Redesigning a helical minibinder against a nucleotidyltransferase

The starting design was a 76-residue minibinder that rested against its target, a nucleotidyltransferase, mainly through the first two of its three helices. All structures and binding effects described here were computed, not measured, and may be mistaken.

Target sequence: MAKEWIANLAQDIKQKSHEAAEQYGRSQHQAGIITTQGKPFFAAFVSCLEEDVAEIKRQLQGDVTASETTIQTNGLTEVKLIRSRFPWFDARITHHDPTIILDYAKGLGVAGDPAIDRKSRHFAFQVTDDDALYLQDAFDDNPKRFHQPEDLARHILQILFEL

Starting binder sequence: SERIEKAVRKITAFMETNILVSKASGSKETPEEQSAFFARVAEDLMEPYGMSEEERAEIRRRAKEAEQELLRKYGS

Computed backbone of the complex, before any changes:
Amino acid sequence: MAKEWIANLAQDIKQKSHEAAEQYGRSQHQAGIITTQGKPFFAAFVSCLEEDVAEIKRQLQGDVTASETTIQTNGLTEVKLIRSRFPWFDARITHHDPTIILDYAKGLGVAGDPAIDRKSRHFAFQVTDDDALYLQDAFDDNPKRFHQPEDLARHILQILFEL
Amino acid sequence: SERIEKAVRKITAFMETNILVSKASGSKETPEEQSAFFARVAEDLMEPYGMSEEERAEIRRRAKEAEQELLRKYGS
């Protein structure tokens, strides 16, 4: 009889090799989805931010601080959010595949006062087993999934405006 | 340590996805720009609360090793 331990070893090697090839194929497929869908996601996200900022300004109209929240797009990959009055913030959001990066400082007073929070957040694109694109904070141990651009826009504005 | 292992796994997974996306998209980013971005990501991950300079140095070293292995693996 052939040595059974050699047959078992050979089967295990073949199975591991097959599993590795499948994982690589899935990773390549997911990278293709991120490549195709990442830019449209960011563009939609910027549109959601613009809409939300416009509504914030409308809700604060008649307040001395109403005009002090601004949004500026810079090309197809960057948007800035700046507020000079309470709560102040200075944020730069960039699309650098496979992430959307939020760099911000914020504080409880006016621009120029000490920041209470200063961070860089990396929202990494991920793909579900069903080929659905989402973002999550790459370094959070228990991250929220953002399947919709509007949910990410809300989340970021909550970070900037929350005390 | 377990904290170092977790950080290295997260950075490695991030770099792998970036390398594959760069290939799929035909990125114009130079190898130097890509490597600088990975270094920034590692620093942002290590952003400071609770990590010693020894831990940071080990994470940087292992992230660089992982980067070189991924570039060799994916032919870039």
């Amino acid at each position: 009889m052939a040595k059974e331990w050699i047959a078992n070893l050979a089967q295990d090697i073949k199975q591991k090799s097959h599993e590795a090839a499948e994982q690589y194929g899935r990773s390549q497929h997911q990278a293709g989805i991120i490549t195709t869908q990442g830019k449209p996601f960011f563009a939609a996200f910027v549109s959601c931010l613009e809409e939300d900022v416009a509504e914030i300004k409308r809700q604060l109209q008649g307040d001395v601080t109403a005009s002090e929240t601004t949004i500026q797009t810079n090309g197809l990959t960057e948007v800035k959010l700046i507020r000079s009055r309470f709560p102040w913030f200075d944020a730069r959001i960039t699309h650098h595949d496979p992430t959307i990066i939020l760099d911000y400082a914020k504080g409880l007073g006016v621009a120029g006062d000490p920041a209470i929070d200063r961070k860089s957040r990396h929202f990494a694109f991920q793909v579900t087993d069903d080929d659905a694109l989402y973002l999550q904070d790459a370094f959070d141990d228990n991250p929220k999934r953002f399947h919709q651009p509007e949910d990410l826009a809300r989340h970021i504005l909550q970070i900037l405006f929350e005390l | 340590s377990e904290r170092i292992e977790k950080a290295v796994r997260k950075i490695t997974a991030f770099m792998e996805t970036n390398i594959l996306v760069s290939k799929a998209s035909g990125s114009k980013e130079t190898p130097e720009e890509q490597s600088a971005f990975f270094a920034r990501v590692a620093e942002d991950l290590m952003e400071p609360y609770g990590m010693s300079e020894e831990e940071r140095a080990e994470i940087r070293r292992r992230a660089k090793e992982a980067e070189q292995e991924l570039l060799r693996k994916y032919g870039s």

On the binder's first helix, Lys10 formed a salt bridge with target Asp141 and a hydrogen bond to the backbone of target Phe139. Binder Phe14, Thr17 and Asn18 covered the target's Pro98 and Thr99, and binder Val21 lay against target Ala31, Ile34 and Asp97. On the second helix, Phe37 met the target's His96 and Ile101, Val41 and Leu45 leaned on its Phe139, and Asp44 hydrogen-bonded to its His122. The third helix set Tyr74 against target Tyr24. This design served as the current lead until a variant surpassed it.

The first variant changed lysine 10 to tyrosine, phenylalanine 14 to tryptophan, glutamate 29 to tryptophan and tyrosine 74 to valine. Predicted binding was greatly reduced. No reliable bound arrangement emerged, so the new contacts were unknown. Removing the charge that paired with target Asp141 and enlarging the ring beside target Thr99 were both plausible liabilities, but neither was tested alone.

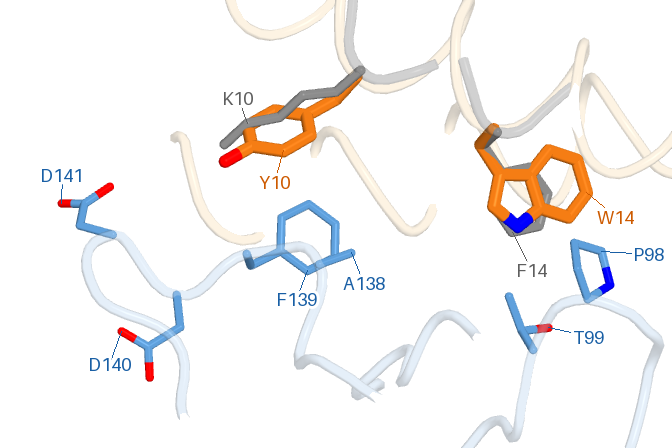
Lysine 10 to tyrosine and phenylalanine 14 to tryptophan near target Pro98, Thr99, Phe139 and Asp141, with old side chains gray, new ones orange and target residues blue. The close-ups each come from a single predicted structure, whose polar contacts are dashed; a bond that most other predictions lack is treated as absent in the text.

Changing lysine 6 to tyrosine, alanine 24 to asparagine, glutamate 29 to lysine and tyrosine 74 to phenylalanine gave a large predicted loss. Binder Tyr6 hydrogen-bonded to target Asp141, but binder Lys10 lost its salt bridge there. The new Lys29 lay against target His96 without glutamate's hydrogen bond, Asn24 only grazed the target helix, and Phe74 stayed on target Tyr24. The forfeited polar pairings may have outweighed the new ones.

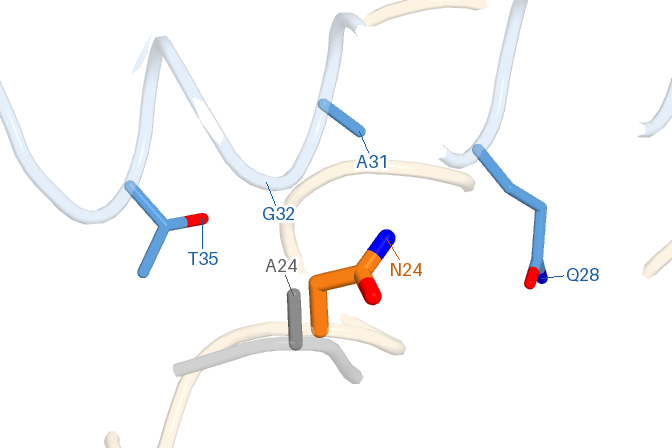
Alanine 24 to asparagine beside target Gln28, Ala31, Gly32 and Thr35.

A variant with lysine 6 to arginine, alanine 24 to glutamine, glutamate 29 to isoleucine and phenylalanine 37 to isoleucine was predicted to bind far more weakly. Its placement was uncertain. Isoleucine could offer target His96 neither glutamate's hydrogen bond nor phenylalanine's flat ring, although the cause remained unresolved.

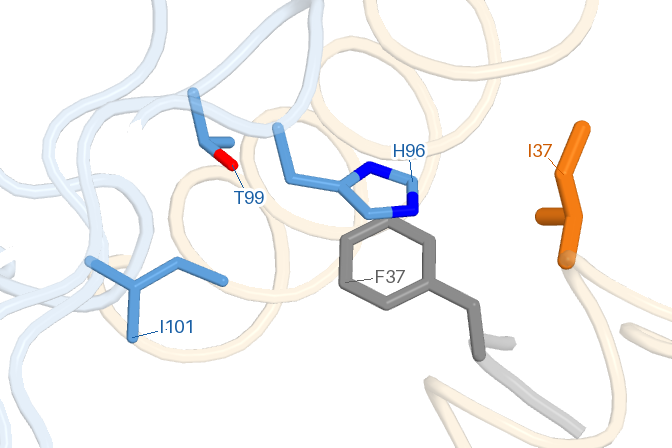
Phenylalanine 37 to isoleucine near target His96, Thr99 and Ile101, with the variant laid onto the earlier design's pose.

Alanine 24 to glutamate, on its own, left predicted binding essentially unchanged. Alanine had scarcely reached the target, whereas glutamate lay against its Gly32 and Thr35. Neither offered a complementary charge, which may explain why the added contact brought no clear benefit.

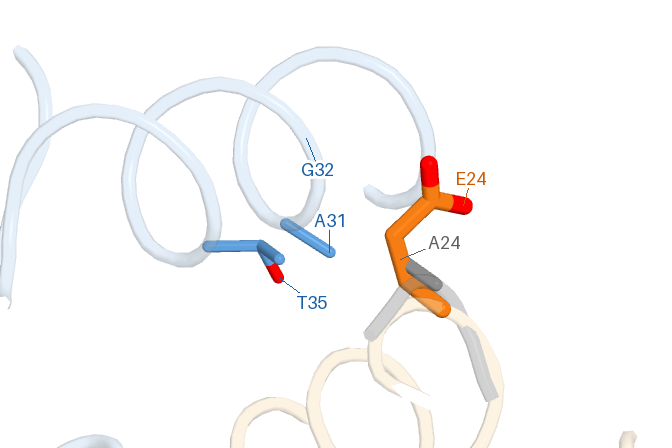
Alanine 24 to glutamate beside target Ala31, Gly32 and Thr35.

Tyrosine 49 to histidine made no appreciable difference to predicted binding. Neither ring touched the target consistently in this design, so the exchange had little to disturb.

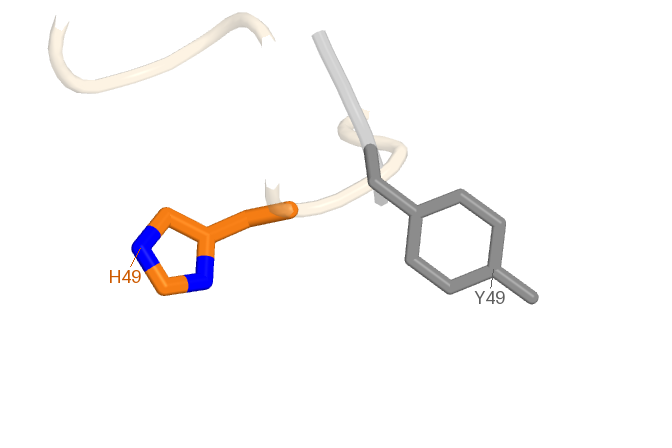
Tyrosine 49 to histidine, with no target residue close enough to be drawn.

With proline 48 to glutamine, predicted binding improved. Proline had made no lasting contact, while glutamine rested against target Phe139. Proline also lacks the backbone NH used in helical hydrogen bonding, so replacing it may have helped the second helix settle. This variant became the current lead.

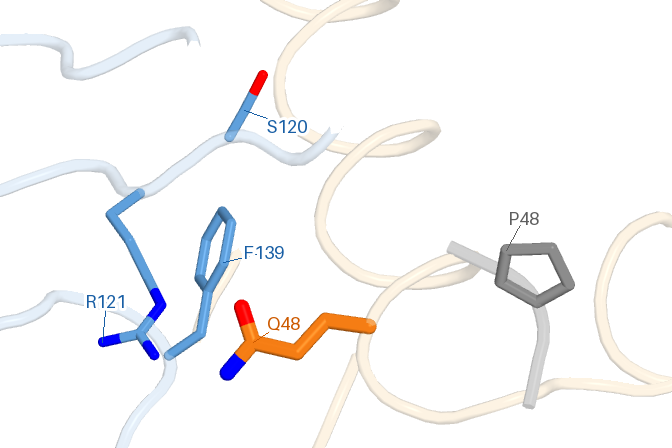
Proline 48 to glutamine near target Ser120, Arg121 and Phe139, with the old binder laid onto the new pose.

The next variant combined lysine 6 to asparagine, threonine 17 to isoleucine, phenylalanine 37 to histidine and arginine 40 to asparagine. The predicted loss was large. Binder position 6 traded the current lead's salt bridge with target Asp141 for a hydrogen bond, and position 40 lost its salt bridge with target Asp103. The new His37 kept target His96 but let go of Ile101, and the new Ile17 touched target Ile34 instead of Pro98. Losing charge pairs and nonpolar cover together probably contributed.

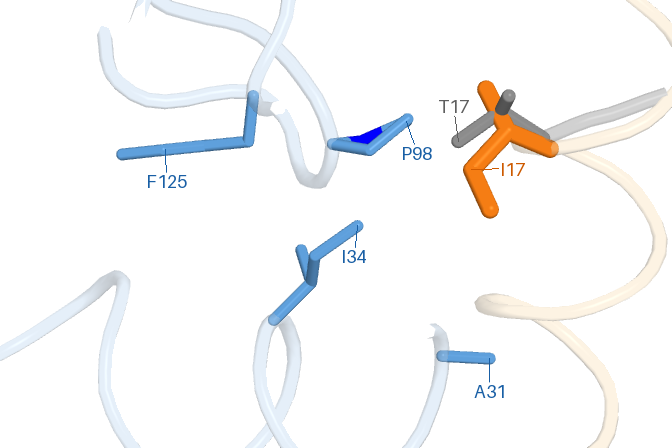
Threonine 17 to isoleucine among target Ala31, Ile34, Pro98 and Phe125.

Lysine 10 to arginine, phenylalanine 14 to tyrosine, valine 21 to phenylalanine and aspartate 44 to tyrosine together reduced predicted binding sharply. The complex could not be modelled with confidence. Every replacement was larger than the original, so crowding was a reasonable suspicion, particularly where binder Val21 had fitted against target Ala31 and Ile34.

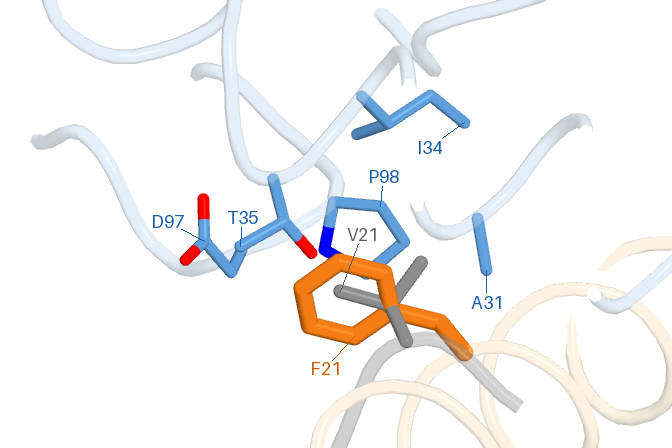
Valine 21 to phenylalanine near target Ala31, Ile34, Thr35, Asp97 and Pro98.

After lysine 23 to alanine and glutamine 48 to glutamate, predicted binding stayed about level. The lysine had only brushed target Tyr24, and alanine made no regular contact. Glutamate lay on target Phe139 as glutamine had, suggesting that the amide was not essential at position 48.

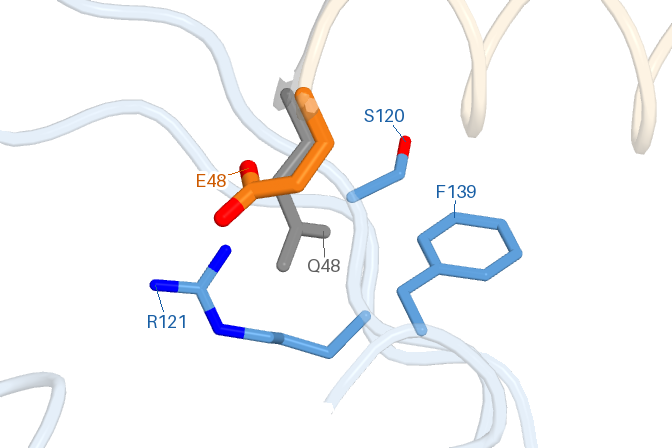
Glutamine 48 to glutamate near target Ser120, Arg121 and Phe139.

Leucine 20 to methionine produced neither a clear predicted gain nor a loss. The flexible methionine kept leucine's contact with target Ser27 and also reached Tyr24 and Gln28. Broader coverage of this rather polar stretch of helix apparently added little.

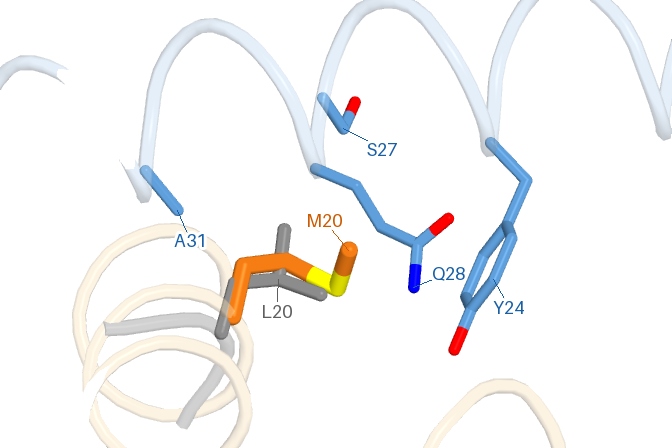
Leucine 20 to methionine beside target Tyr24, Ser27, Gln28 and Ala31.

Another variant joined leucine 20 to methionine with phenylalanine 14 to lysine, aspartate 44 to glutamate and leucine 45 to isoleucine. It was predicted to bind much more weakly. No dependable pose was found. Because the methionine had been tolerated alone, suspicion fell on the other edits: a charge at nonpolar position 14, a longer acid facing target His122, and altered branching beside target Phe139.

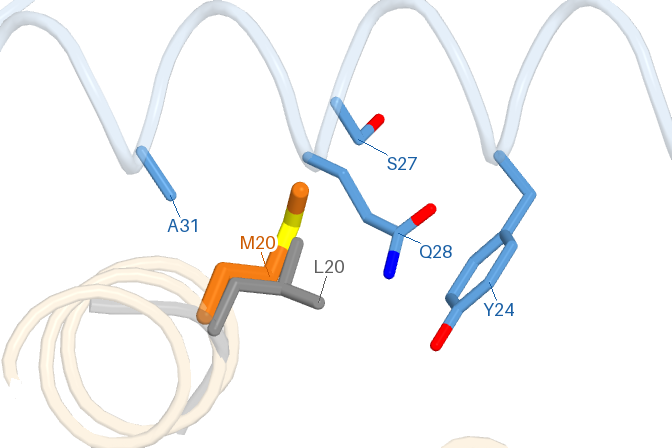
Leucine 20 to methionine near target Tyr24, Ser27, Gln28 and Ala31, with the variant laid onto the earlier design's pose.

Threonine 17 to arginine with glutamate 47 to lysine gave a predicted gain. Arginine kept threonine's contact with target Pro98 and extended to hydrogen-bond with the target's Gln126 and Phe125 backbone. Where glutamate had found no partner, lysine formed a salt bridge with target Asp117 and a hydrogen bond to the Arg118 backbone. Both long side chains seemed to reach unused polar groups, though their shares of the gain could not be separated. Both edits were carried into the current lead.

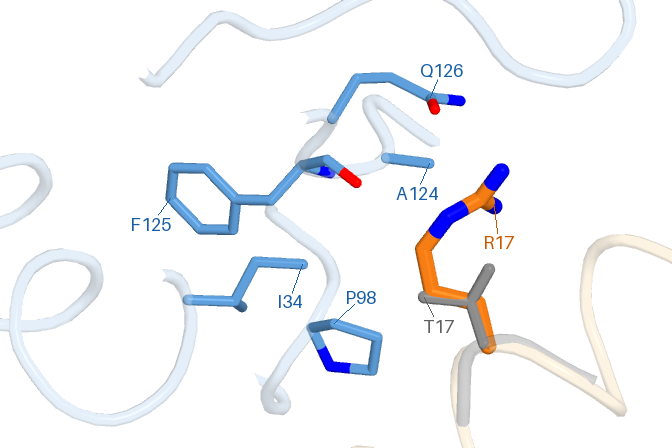
Threonine 17 to arginine near target Ile34, Pro98, Ala124, Phe125 and Gln126.

Predicted binding held steady when phenylalanine 37 was changed to tyrosine. The ring still covered target His96 and Ile101, and the added hydroxyl made no hydrogen bond to the target. The site appeared to accept either ring.

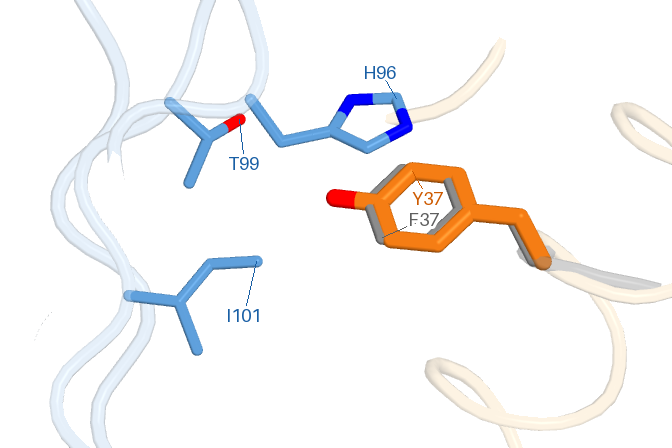
Phenylalanine 37 to tyrosine beside target His96, Thr99 and Ile101.

The single edit valine 21 to leucine reduced predicted binding. Leucine kept the target's Ala31, Ile34 and Pro98, exchanging Asp97 for Gln30. Nearby, binder Arg17 lost its hold on target Pro98 and Gln126 and bonded to Gln30 instead. The larger side chain seemed to displace its neighbour, showing how a conservative edit can act beyond its own contacts.

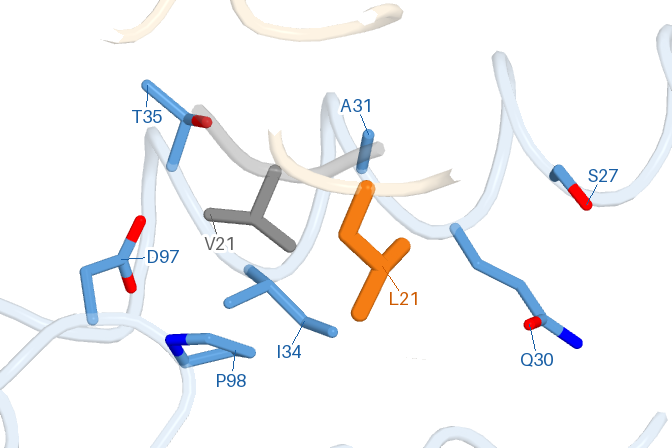
Valine 21 to leucine among target Gln30, Ala31, Ile34, Asp97 and Pro98.

Pairing isoleucine 11 to leucine with valine 21 to leucine also brought a predicted loss. Binder Leu11, like isoleucine, only skimmed target Phe139, while binder Arg17 again left target Pro98 and bonded to Gln30. The repeated pattern pointed to position 21 as the likely cause.

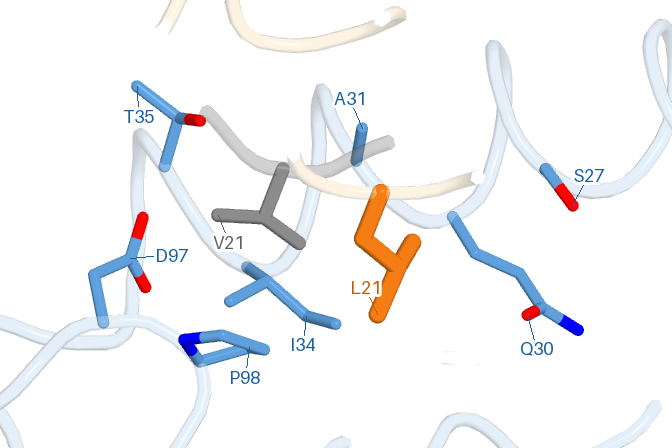
Valine 21 to leucine near target Ser27, Gln30, Ala31, Ile34 and Pro98.

A variant carrying phenylalanine 14 to methionine, leucine 20 to glutamate, leucine 45 to methionine and tyrosine 49 to leucine was predicted to bind about as well as the current lead. The methionines both kept contact with target Phe139, the one at position 14 moving from target Thr99 to His122 and Ala138. Binder Glu20 swapped contact with target Tyr24 for a hydrogen bond to Ser27. Binder Leu49 lacked the bond that tyrosine had by then formed to the target's Phe139 backbone, but binder Lys10 gained one. Gains and losses may have cancelled.

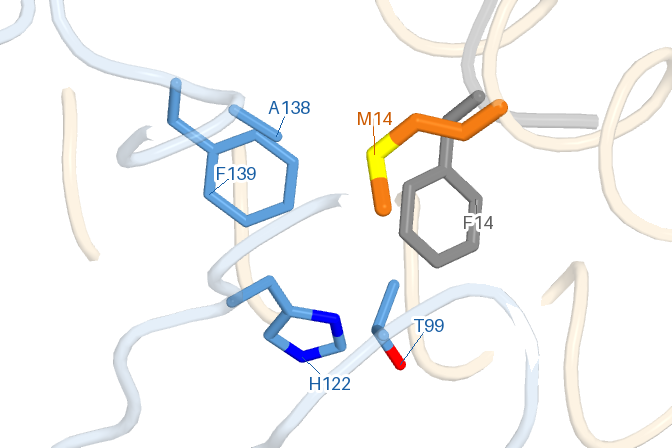
Phenylalanine 14 to methionine near target Thr99, His122, Ala138 and Phe139.

Isoleucine 11 to leucine, arginine 17 to glutamine, asparagine 18 to histidine and leucine 45 to phenylalanine left predicted binding much as it was. Binder Gln17 lost the bond to target Gln126 but kept the one to the Phe125 backbone, and binder His18 took asparagine's place on target Pro98. The new Leu11 and Phe45 both lay against target Phe139. The main interactions survived, which probably explained the tolerance.

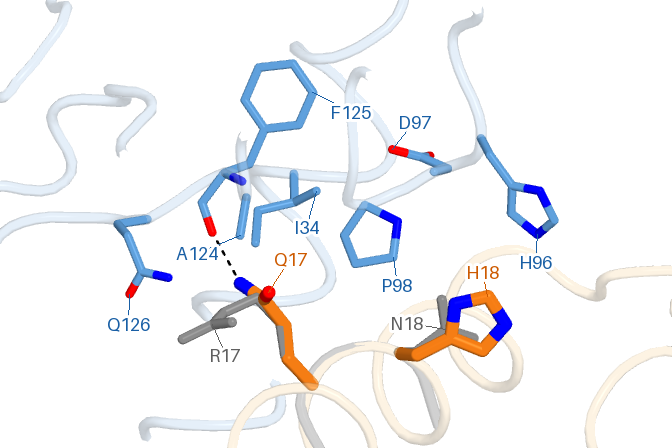
Arginine 17 to glutamine and asparagine 18 to histidine near target Ile34, Pro98, Phe125 and Gln126.

A variant combining isoleucine 11 to leucine, asparagine 18 to histidine, phenylalanine 37 to tyrosine and tyrosine 49 to histidine was predicted to bind more tightly. Binder Leu11 made firmer contact with target Phe139, His49 retained the hydrogen bond to that residue's backbone, and binder His18 and Tyr37 kept their predecessors' partners. Binder Lys10 bonded to the same backbone and took over the salt bridge with target Asp141 from binder Lys6. Each edit had appeared earlier without a gain, so the benefit may have come from their combined fit. All four entered the current lead.

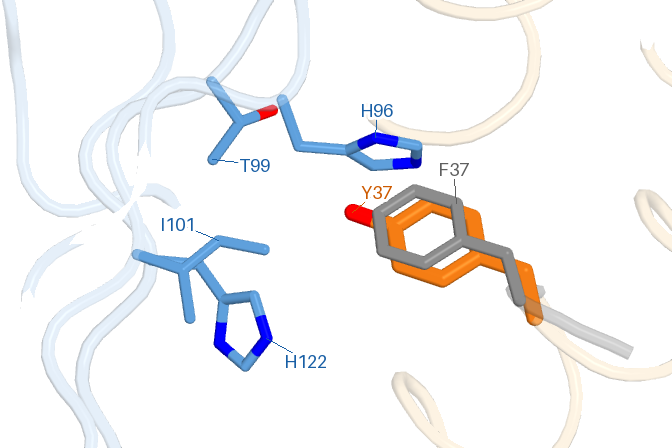
Phenylalanine 37 to tyrosine near target His96, Thr99, Ile101 and His122.

With leucine 11 to methionine, arginine 17 to glutamine, aspartate 44 to asparagine and glutamine 48 to tyrosine, predicted binding was effectively unchanged. Methionine fell away from target Phe139, and glutamine again kept the bond to the target's Phe125 backbone while covering less than arginine. Asparagine gave up the hydrogen bonds to target Ser120 and His122, but it and the tyrosine both reached target Phe139, perhaps compensating. These edits were not kept.

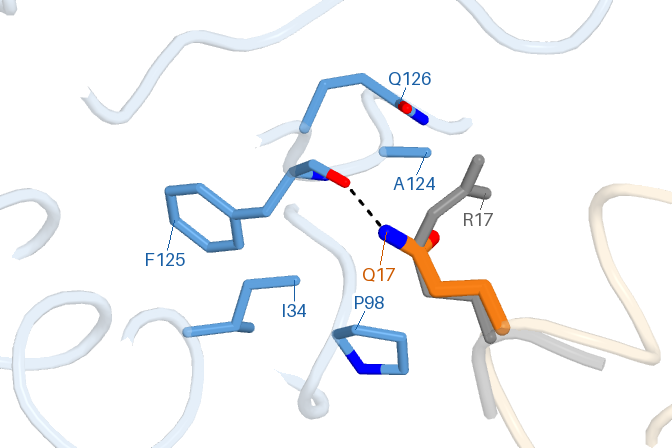
Arginine 17 to glutamine near target Ile34, Pro98, Ala124, Phe125 and Gln126.

The best design overall therefore carried Leu11, Arg17, His18, Tyr37, Lys47, Gln48 and His49. It had a confidently modelled interface and was predicted to bind far more tightly than the starting design.

Final binder sequence: SERIEKAVRKLTAFMERHILVSKASGSKETPEEQSAYFARVAEDLMKQHGMSEEERAEIRRRAKEAEQELLRKYGS

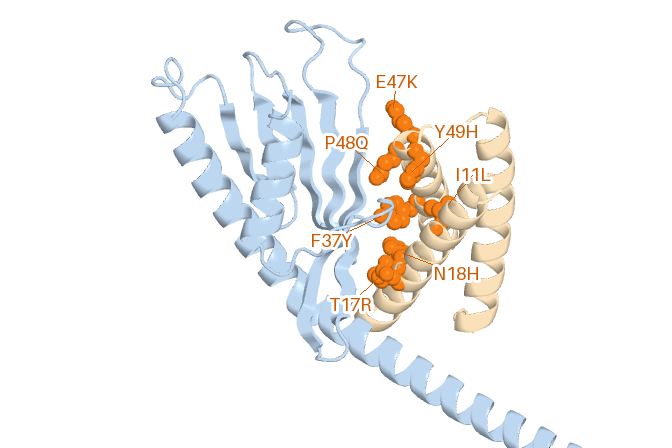
The whole final complex, with the target pale blue, the binder pale orange and side chains that differ from the start as orange spheres.

The predictions favored a binder that surrounded target Phe139 with nonpolar side chains at positions 11, 14, 41 and 45, with some freedom of shape, and bonded to its backbone through Lys10 and His49. They favored lysines at 10 and 47 facing target Asp141 and Asp117, and a long hydrogen-bond donor at 17, arginine or glutamine, reaching the target's Phe125 backbone. Compact valine suited position 21, against target Ala31, Ile34 and Pro98, and phenylalanine or tyrosine suited position 37, over target His96 and Ile101. A short polar residue fitted position 44 beside target His122, while binder positions 20 and 24 were forgiving.

The clearest things to avoid, on these predictions, were extra bulk at binder position 21 and proline at 48. Large losses also accompanied replacing Lys10, putting a charge or a bigger ring at 14, lengthening 44, or abandoning the six-membered ring at 37. Those edits were only made in groups, so each remained a warning rather than an established cause.